Mutational series of a minibinder against a DUF1064 domain-containing protein

The target was a DUF1064 domain-containing protein, of which the sequence used may represent a single domain. The binding site lay across several strands and their adjoining loops, where hydrophobic side chains sat beside charged ones.

Target sequence: MRANTLLALGRLKPGQMNKTETAYRDHLRALKAAGEVLDFRFEAITLKLAQDLRYTPDFFVLKPDGSIEFHEVKGSRAIFRDDAKAKCKMCAQLNQWATLIVVYPRRKKDGGGWEYETFEPSNLW

Starting minibinder, 67 residues: EISKKEAEELLKKLKKKLPPLAEYYMKNIKDVREKAKKKGEDAAERAEQRAYETLRKILKKHPELIN

In the starting model, binder helix 2 placed L21 against target F60, I68 and W97, while its Y24 hydrogen-bonded to target D39 and rested on target R41, F60 and L62. From helix 3, binder T54 met target G66, and binder I58 met target G66 and I68. The binder's loop residues L18, H62 and L65 gathered around target W97.

All structures and effects on binding described here came from computation, and none was measured. Each design was made from, and compared with, the best design up to that point, called the reference.

1. K35R left predicted binding essentially unchanged. Neither lysine nor arginine at this helix 2 position made a persistent contact with the target, so exchanging one positive side chain for another probably mattered little. Binder Y24 lost its packing with target L62, and binder T54 with target G66, at no evident cost. The starting design remained the reference.

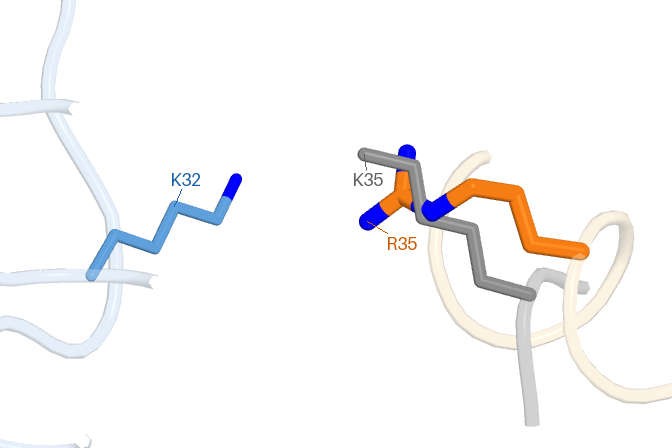
Binder mutation K35R near target K32, with the old side chain in gray, the new one in orange and the target in blue. Each close-up shows one of several predicted models, with close polar atoms joined by dashes; only those that persist from model to model count as bonds in the text.

2. Y24K was computed to be strongly unfavorable and was not kept. The tyrosine had combined a hydrogen bond to target D39 with packing against target R41, F60 and L62, whereas the lysine variant could not be placed reliably on the target. Although lysine could in principle pair with the aspartate, it lacks a flat ring and would bring a positive charge close to target R41, either of which may explain the result.

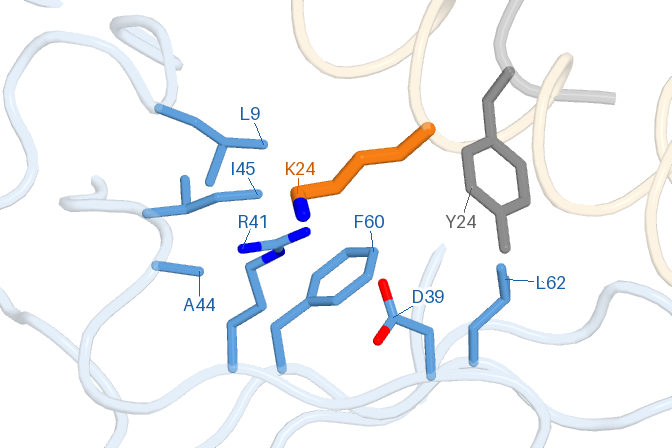
Binder mutation Y24K, shown with target residues including D39, R41, F60 and L62.

3. H62V+L65Y made predicted binding much weaker. In the reference, binder H62 hydrogen-bonded to the backbone of target Q96 and lay against target Q96 and W97, with binder L65 also touching that tryptophan. The variant had no well-defined binding mode. Valine is shorter than histidine and its side chain cannot form hydrogen bonds, which offered a plausible cause, but this design could not separate the two loop mutations. Both were set aside.

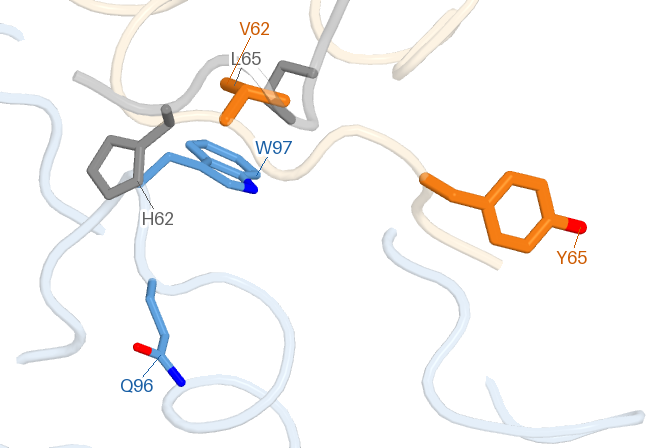
Binder mutations H62V+L65Y beside target Q96 and W97, with the variant superimposed on the reference pose.

4. With H62F alone, the modelled interaction got weaker, and the reference was retained. Phenylalanine preserved a ring in this loop but could not reproduce the histidine's hydrogen bond to the backbone of target Q96. That bond, or the smaller and more polar ring, may have helped to seat the starting binder. The variant's position on the target was too uncertain to confirm this.

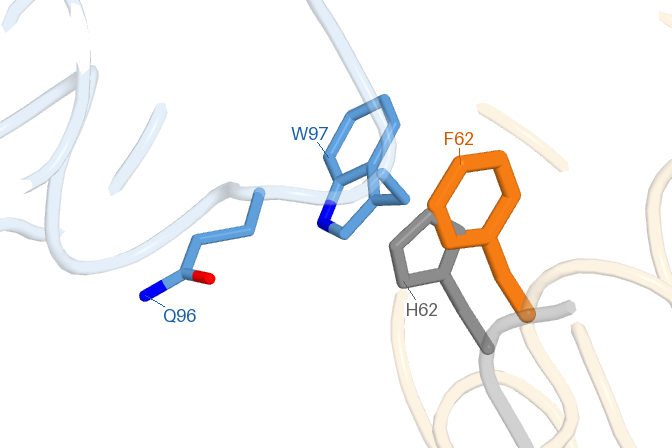
Binder mutation H62F, shown with target Q96 and W97.

5. L18P+L65Y was computed to be about neutral. Both binder leucines had touched target W97 from loops. In the variant, which adopted a different pose, P18 had no lasting contact, while Y65 lay against target I45, L47 and W97. The wider reach of the tyrosine may have offset the loss at position 18. Its tolerance here also pointed toward H62V as the likelier problem in design 3. Neither mutation was carried forward.

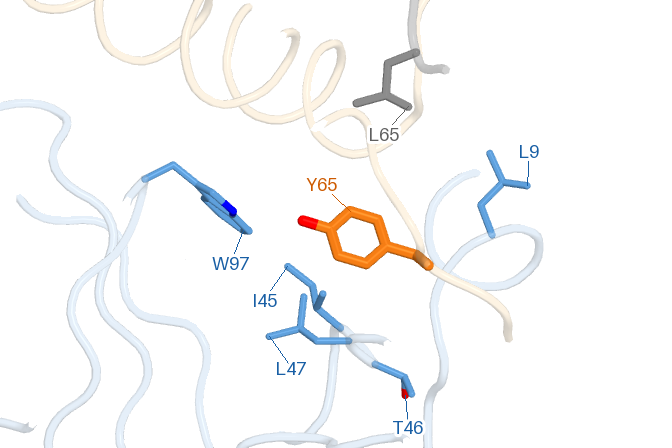
Binder mutation L65Y near target I45, T46, L47 and W97, with the reference binder superimposed on the variant's pose.

6. Y24D+K57N gave much weaker predicted binding and was discarded. Binder K57, in helix 3, had only grazed target D65, whereas binder Y24 had been closely engaged with target D39, R41, F60 and L62. No dependable model of the new complex emerged. Aspartate removed the aromatic ring and would put a negative charge near target D39, making Y24D the more likely cause, although K57N was not tested separately.

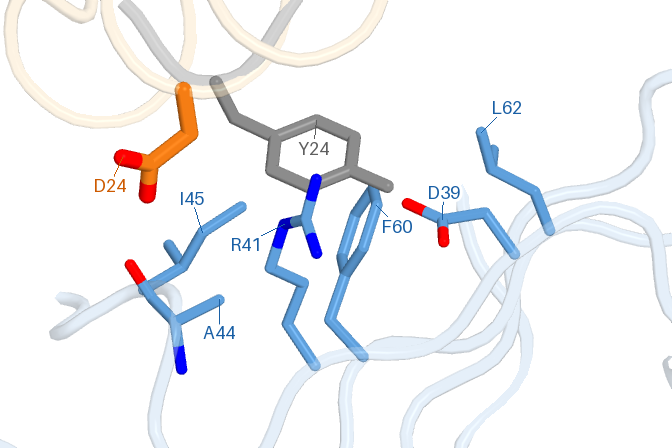
Binder mutation Y24D near target D39, R41, F60 and L62, with the variant overlaid on the reference pose.

7. N28S+I58H was computed to be strongly favorable. In helix 3, binder I58 had packed against target G66 and I68; the histidine instead lay against target I68 and W97 and hydrogen-bonded to the backbone of the latter. In helix 2, binder N28 had only brushed target D39 and L62, and serine made similarly marginal contact with target D39 and R41. The pose shifted, with binder T54 moving from target G66 to target L62 and binder Y24 leaving that leucine. The contacts suggested that a ring able to reach the target tryptophan was the main gain, but neither mutation was isolated. This design became the reference.

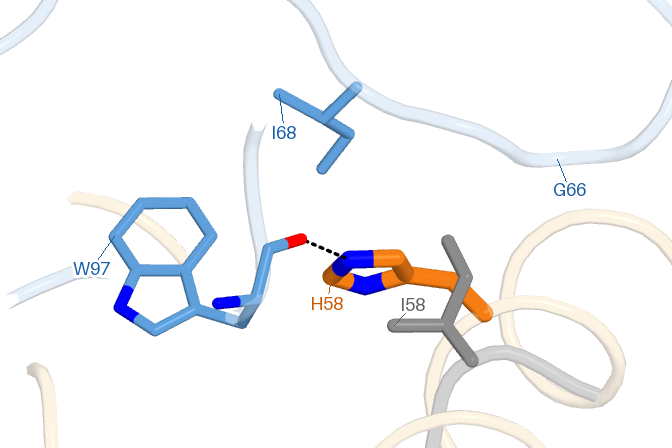
Binder mutation I58H, shown with target G66, I68 and W97.

8. Y24W made the modelled interaction much weaker and was not adopted. In the reference, the tyrosine still hydrogen-bonded to target D39 and rested on target R41 and F60, but with tryptophan no convincing bound arrangement was found. Aromatic character alone was thus insufficient. Taken with the lysine and aspartate variants, this suggested that the site suited both the size of the tyrosine ring and the placement of its hydroxyl.

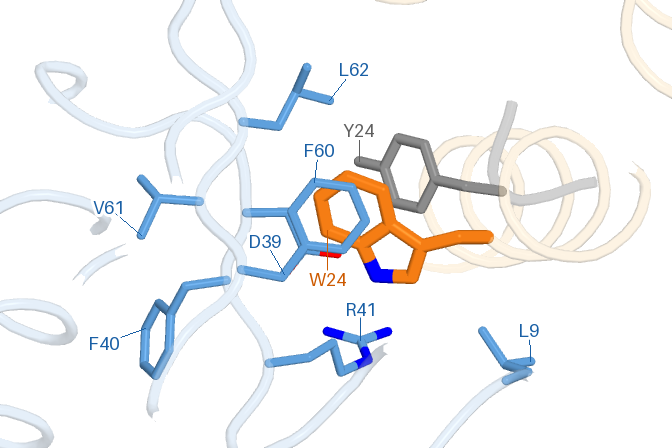
Binder mutation Y24W among target residues including D39, R41, F60 and L62.

9. P20W+H58T was computed to be highly unfavorable. Binder P20, in helix 2, had made only glancing contact with target I45 and T46, while binder H58 had engaged target I68 and W97. The variant could not be positioned with any certainty. Threonine may have been too short to replace the histidine, and a bulky tryptophan in place of proline may have disturbed the seating of helix 2. Their shares in the loss were unresolved, and neither was kept.

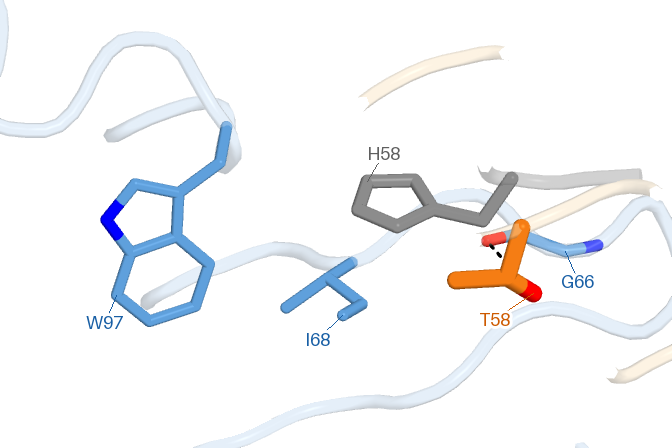
Binder mutation H58T, shown with target G66, I68 and W97.

10. S28Y made predicted binding much stronger. Where the serine had scarcely reached target D39 and R41, the tyrosine packed against target D39 and L62. One turn further along helix 2, binder D31 gained a salt bridge with target R41. As the only mutation, S28Y accounted for the improvement, probably because its long, flat side chain spanned a gap to the target strands that neither serine nor the original asparagine had filled. It was carried forward in the new reference.

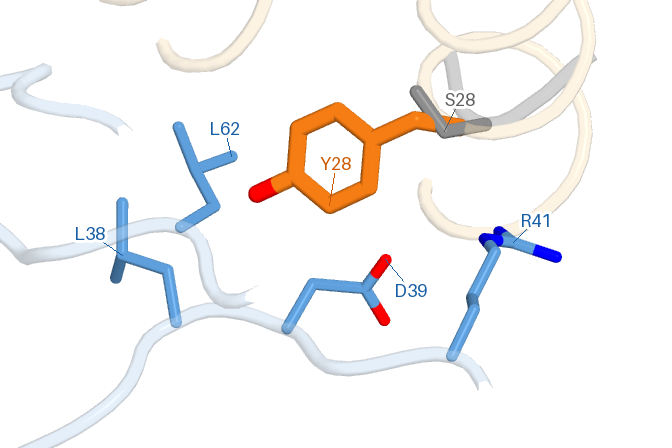
Binder mutation S28Y, shown with target L38, D39, R41 and L62.

11. D42E had no appreciable effect on the modelled interaction. This helix 3 position formed no stable contact with the target as either aspartate or glutamate. Lengthening a side chain away from the interface while preserving its charge would be expected to do little, and the reference stayed as it was.

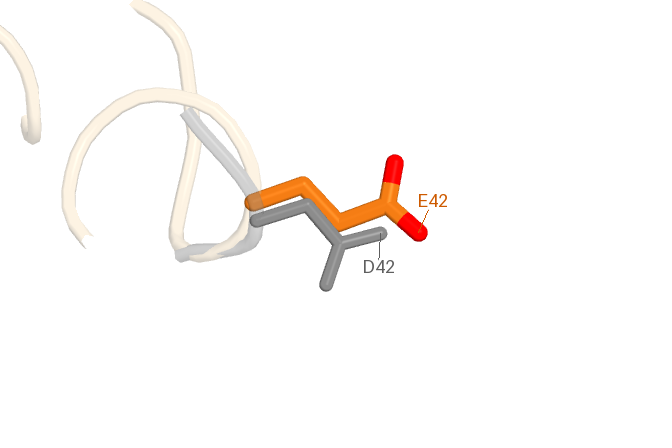
Binder mutation D42E, with no target residue near enough to be shown.

12. Y25W+K35E was computed to be favorable. In helix 2, binder Y25 had touched target I68, and the tryptophan extended this packing to target L62. Binder position 35 remained without a steady partner despite the charge reversal. Elsewhere, the hydrogen bond from binder H58 moved from the backbone of target W97 to that of target G66, and binder K61 came to rest against target D65. Better coverage of the hydrophobic strand residues seemed the likeliest explanation, though a longer-range electrostatic contribution from K35E could not be excluded. Both mutations entered the reference.

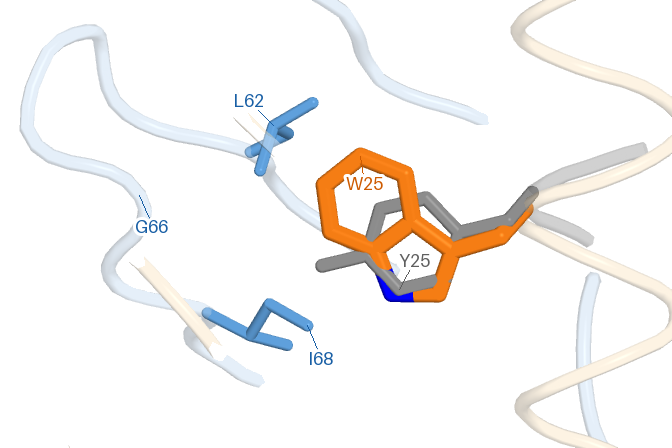
Binder mutation Y25W, shown with target L62, G66 and I68.

13. With H58F+H62Y, predicted binding was about the same. Binder F58 preserved the packing against target G66, I68 and W97, and binder Y62 stayed against target W97. The histidines' hydrogen bonds to the backbone of target G66 and W97 disappeared, as did the packing of binder K61 with target D65. Ring packing therefore appeared able to sustain this region without those bonds. The contrast with H62F in design 4 might have reflected the tyrosine hydroxyl or the altered interface around it. The reference kept both histidines.

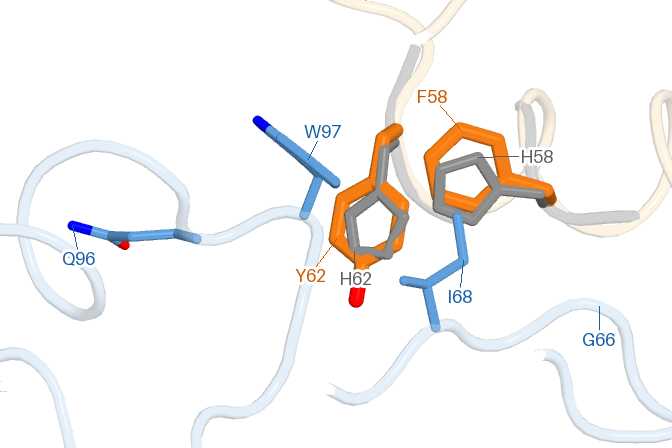
Binder mutations H58F+H62Y, shown with target G66, I68, Q96 and W97.

14. With P20W+H58R, the modelled interaction got much weaker. Binder P20 had rested on target I45, whereas the tryptophan lay against target R41 and F60 in a shifted pose. Binder R58 gave up the histidine's contacts with target G66, I68 and W97, instead touching target S67 and hydrogen-bonding to the backbone of target D65. The salt bridge from binder D31 to target R41 was lost, along with the packing of binder T54 against target L62. Binder L21 gained contact with target I68 and binder K27 no longer sat close to the like charge of target R41, but these changes evidently did not compensate. As in design 9, the effect of P20W could not be separated from that of losing the ring at position 58, and the pair was dropped.

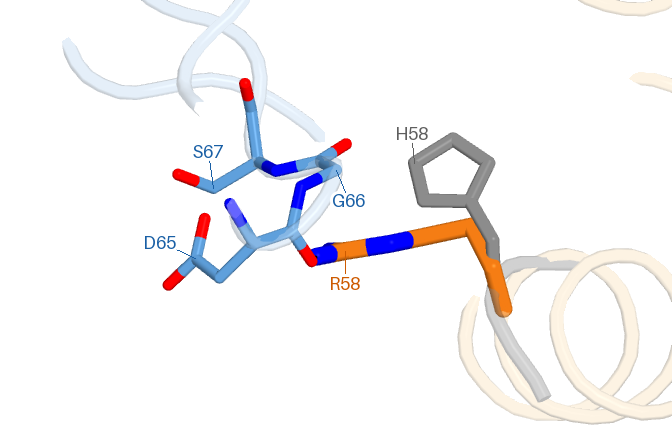
Binder mutation H58R beside target D65, G66 and S67, with the reference binder overlaid on the variant's pose.

15. W25F+D42E was computed to be roughly neutral, and the reference was unchanged. Phenylalanine touched target L62 and I68 as the tryptophan had, binder position 42 stayed clear of the target, and binder L21 gained contact with target I68. Because D42E alone had made no difference in design 11, a single nonpolar ring appeared sufficient at position 25. The contacts did not reveal why the similarly sized original tyrosine had not reached target L62.

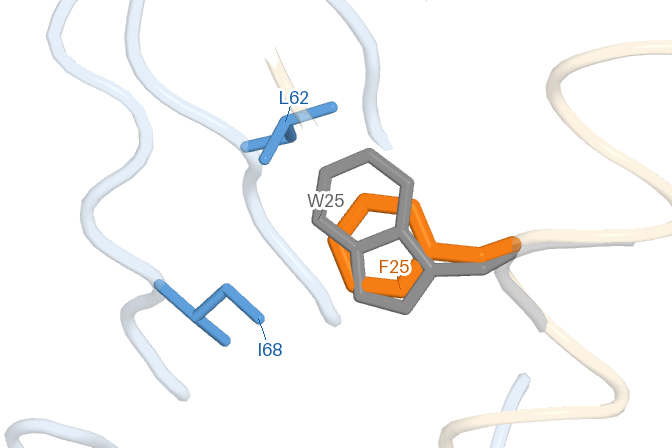
Binder mutation W25F, shown with target L62 and I68.

16. W25I led to much weaker predicted binding and was not retained. Isoleucine lost the packing against target L62 and I68 and found no consistent replacement. Contacts also lapsed between binder P20 and target I45, binder K57 and target D65, and binder H58 and target G66, although binder L21 now touched target I45 and I68 and binder Y24 touched target A44. Hydrophobicity alone was apparently not enough, probably because the short, branched side chain lacked the reach of an aromatic ring.

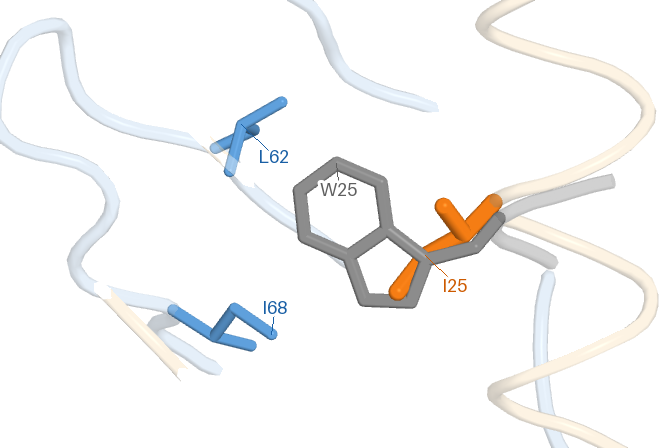
Binder mutation W25I, shown with target L62 and I68.

17. K57R left the modelled interaction about as strong as before. The lysine in helix 3 had lain against target D65; arginine maintained that contact and added a hydrogen bond to the backbone of target P64. Such a bond at the edge of an interface competes with water, which may be why it brought no clear benefit. The mutation was not carried forward.

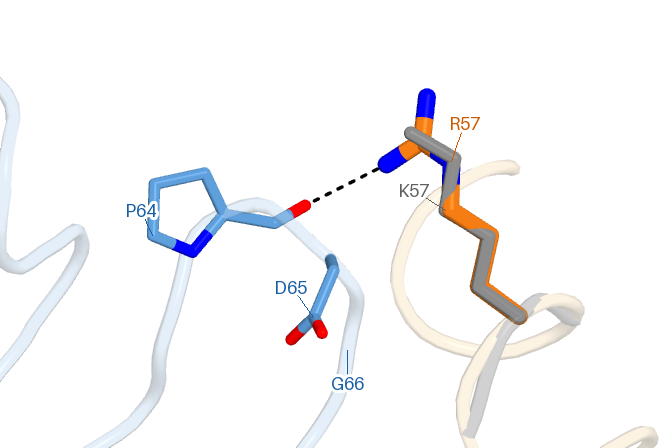
Binder mutation K57R, shown with target P64, D65 and G66.

The best design overall was design 12, which differed from the start by Y25W+N28Y+K35E+I58H. Its predicted binding was much stronger than that of the starting minibinder, and its interface was modelled with confidence.

Final sequence: EISKKEAEELLKKLKKKLPPLAEYWMKYIKDVREEAKKKGEDAAERAEQRAYETLRKHLKKHPELIN

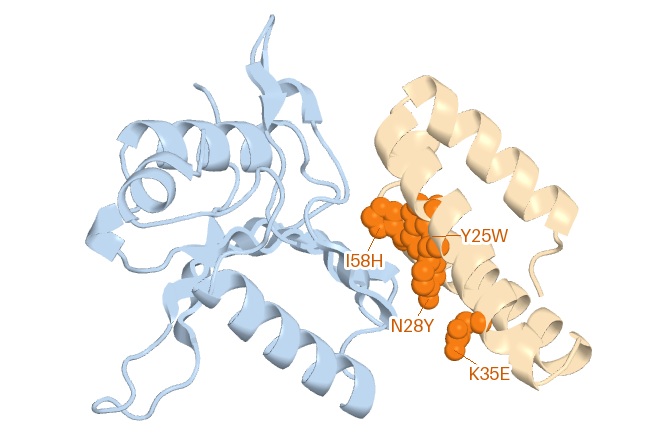
The whole final complex, with the target in pale blue, the binder in pale orange and the side chains that differ from the start as orange spheres.

Against this target, the predictions favored aromatic side chains on binder helix 2, laid across the target strands. Position 24 was best served by tyrosine, which hydrogen-bonded to target D39 while packing against target R41 and F60. Position 25 suited tryptophan or phenylalanine over target L62 and I68, and position 28 suited a tyrosine reaching target D39 and L62. Around these, binder P20 met target I45, binder L21 met target F60 and W97, and binder T54 met target L38 and L62. Salt bridges joined binder D31 to target R41 and binder K61 to target D65, though neither was tested by mutation.

Near target W97, the predictions favored rings at binder positions 58 and 62, either two histidines bonded to the target backbone or phenylalanine and tyrosine together, with binder L18 and L65 also covering the tryptophan. They disfavored lysine or tryptophan at position 24, isoleucine at 25 and, in the starting background, phenylalanine at 62. Aspartate at 24, tryptophan at 20, threonine or arginine at 58 and valine at 62 also looked best avoided, although each was seen only alongside another mutation. Charge-preserving exchanges away from the interface or at its edge, at binder positions 35, 42 and 57, offered no predicted gain.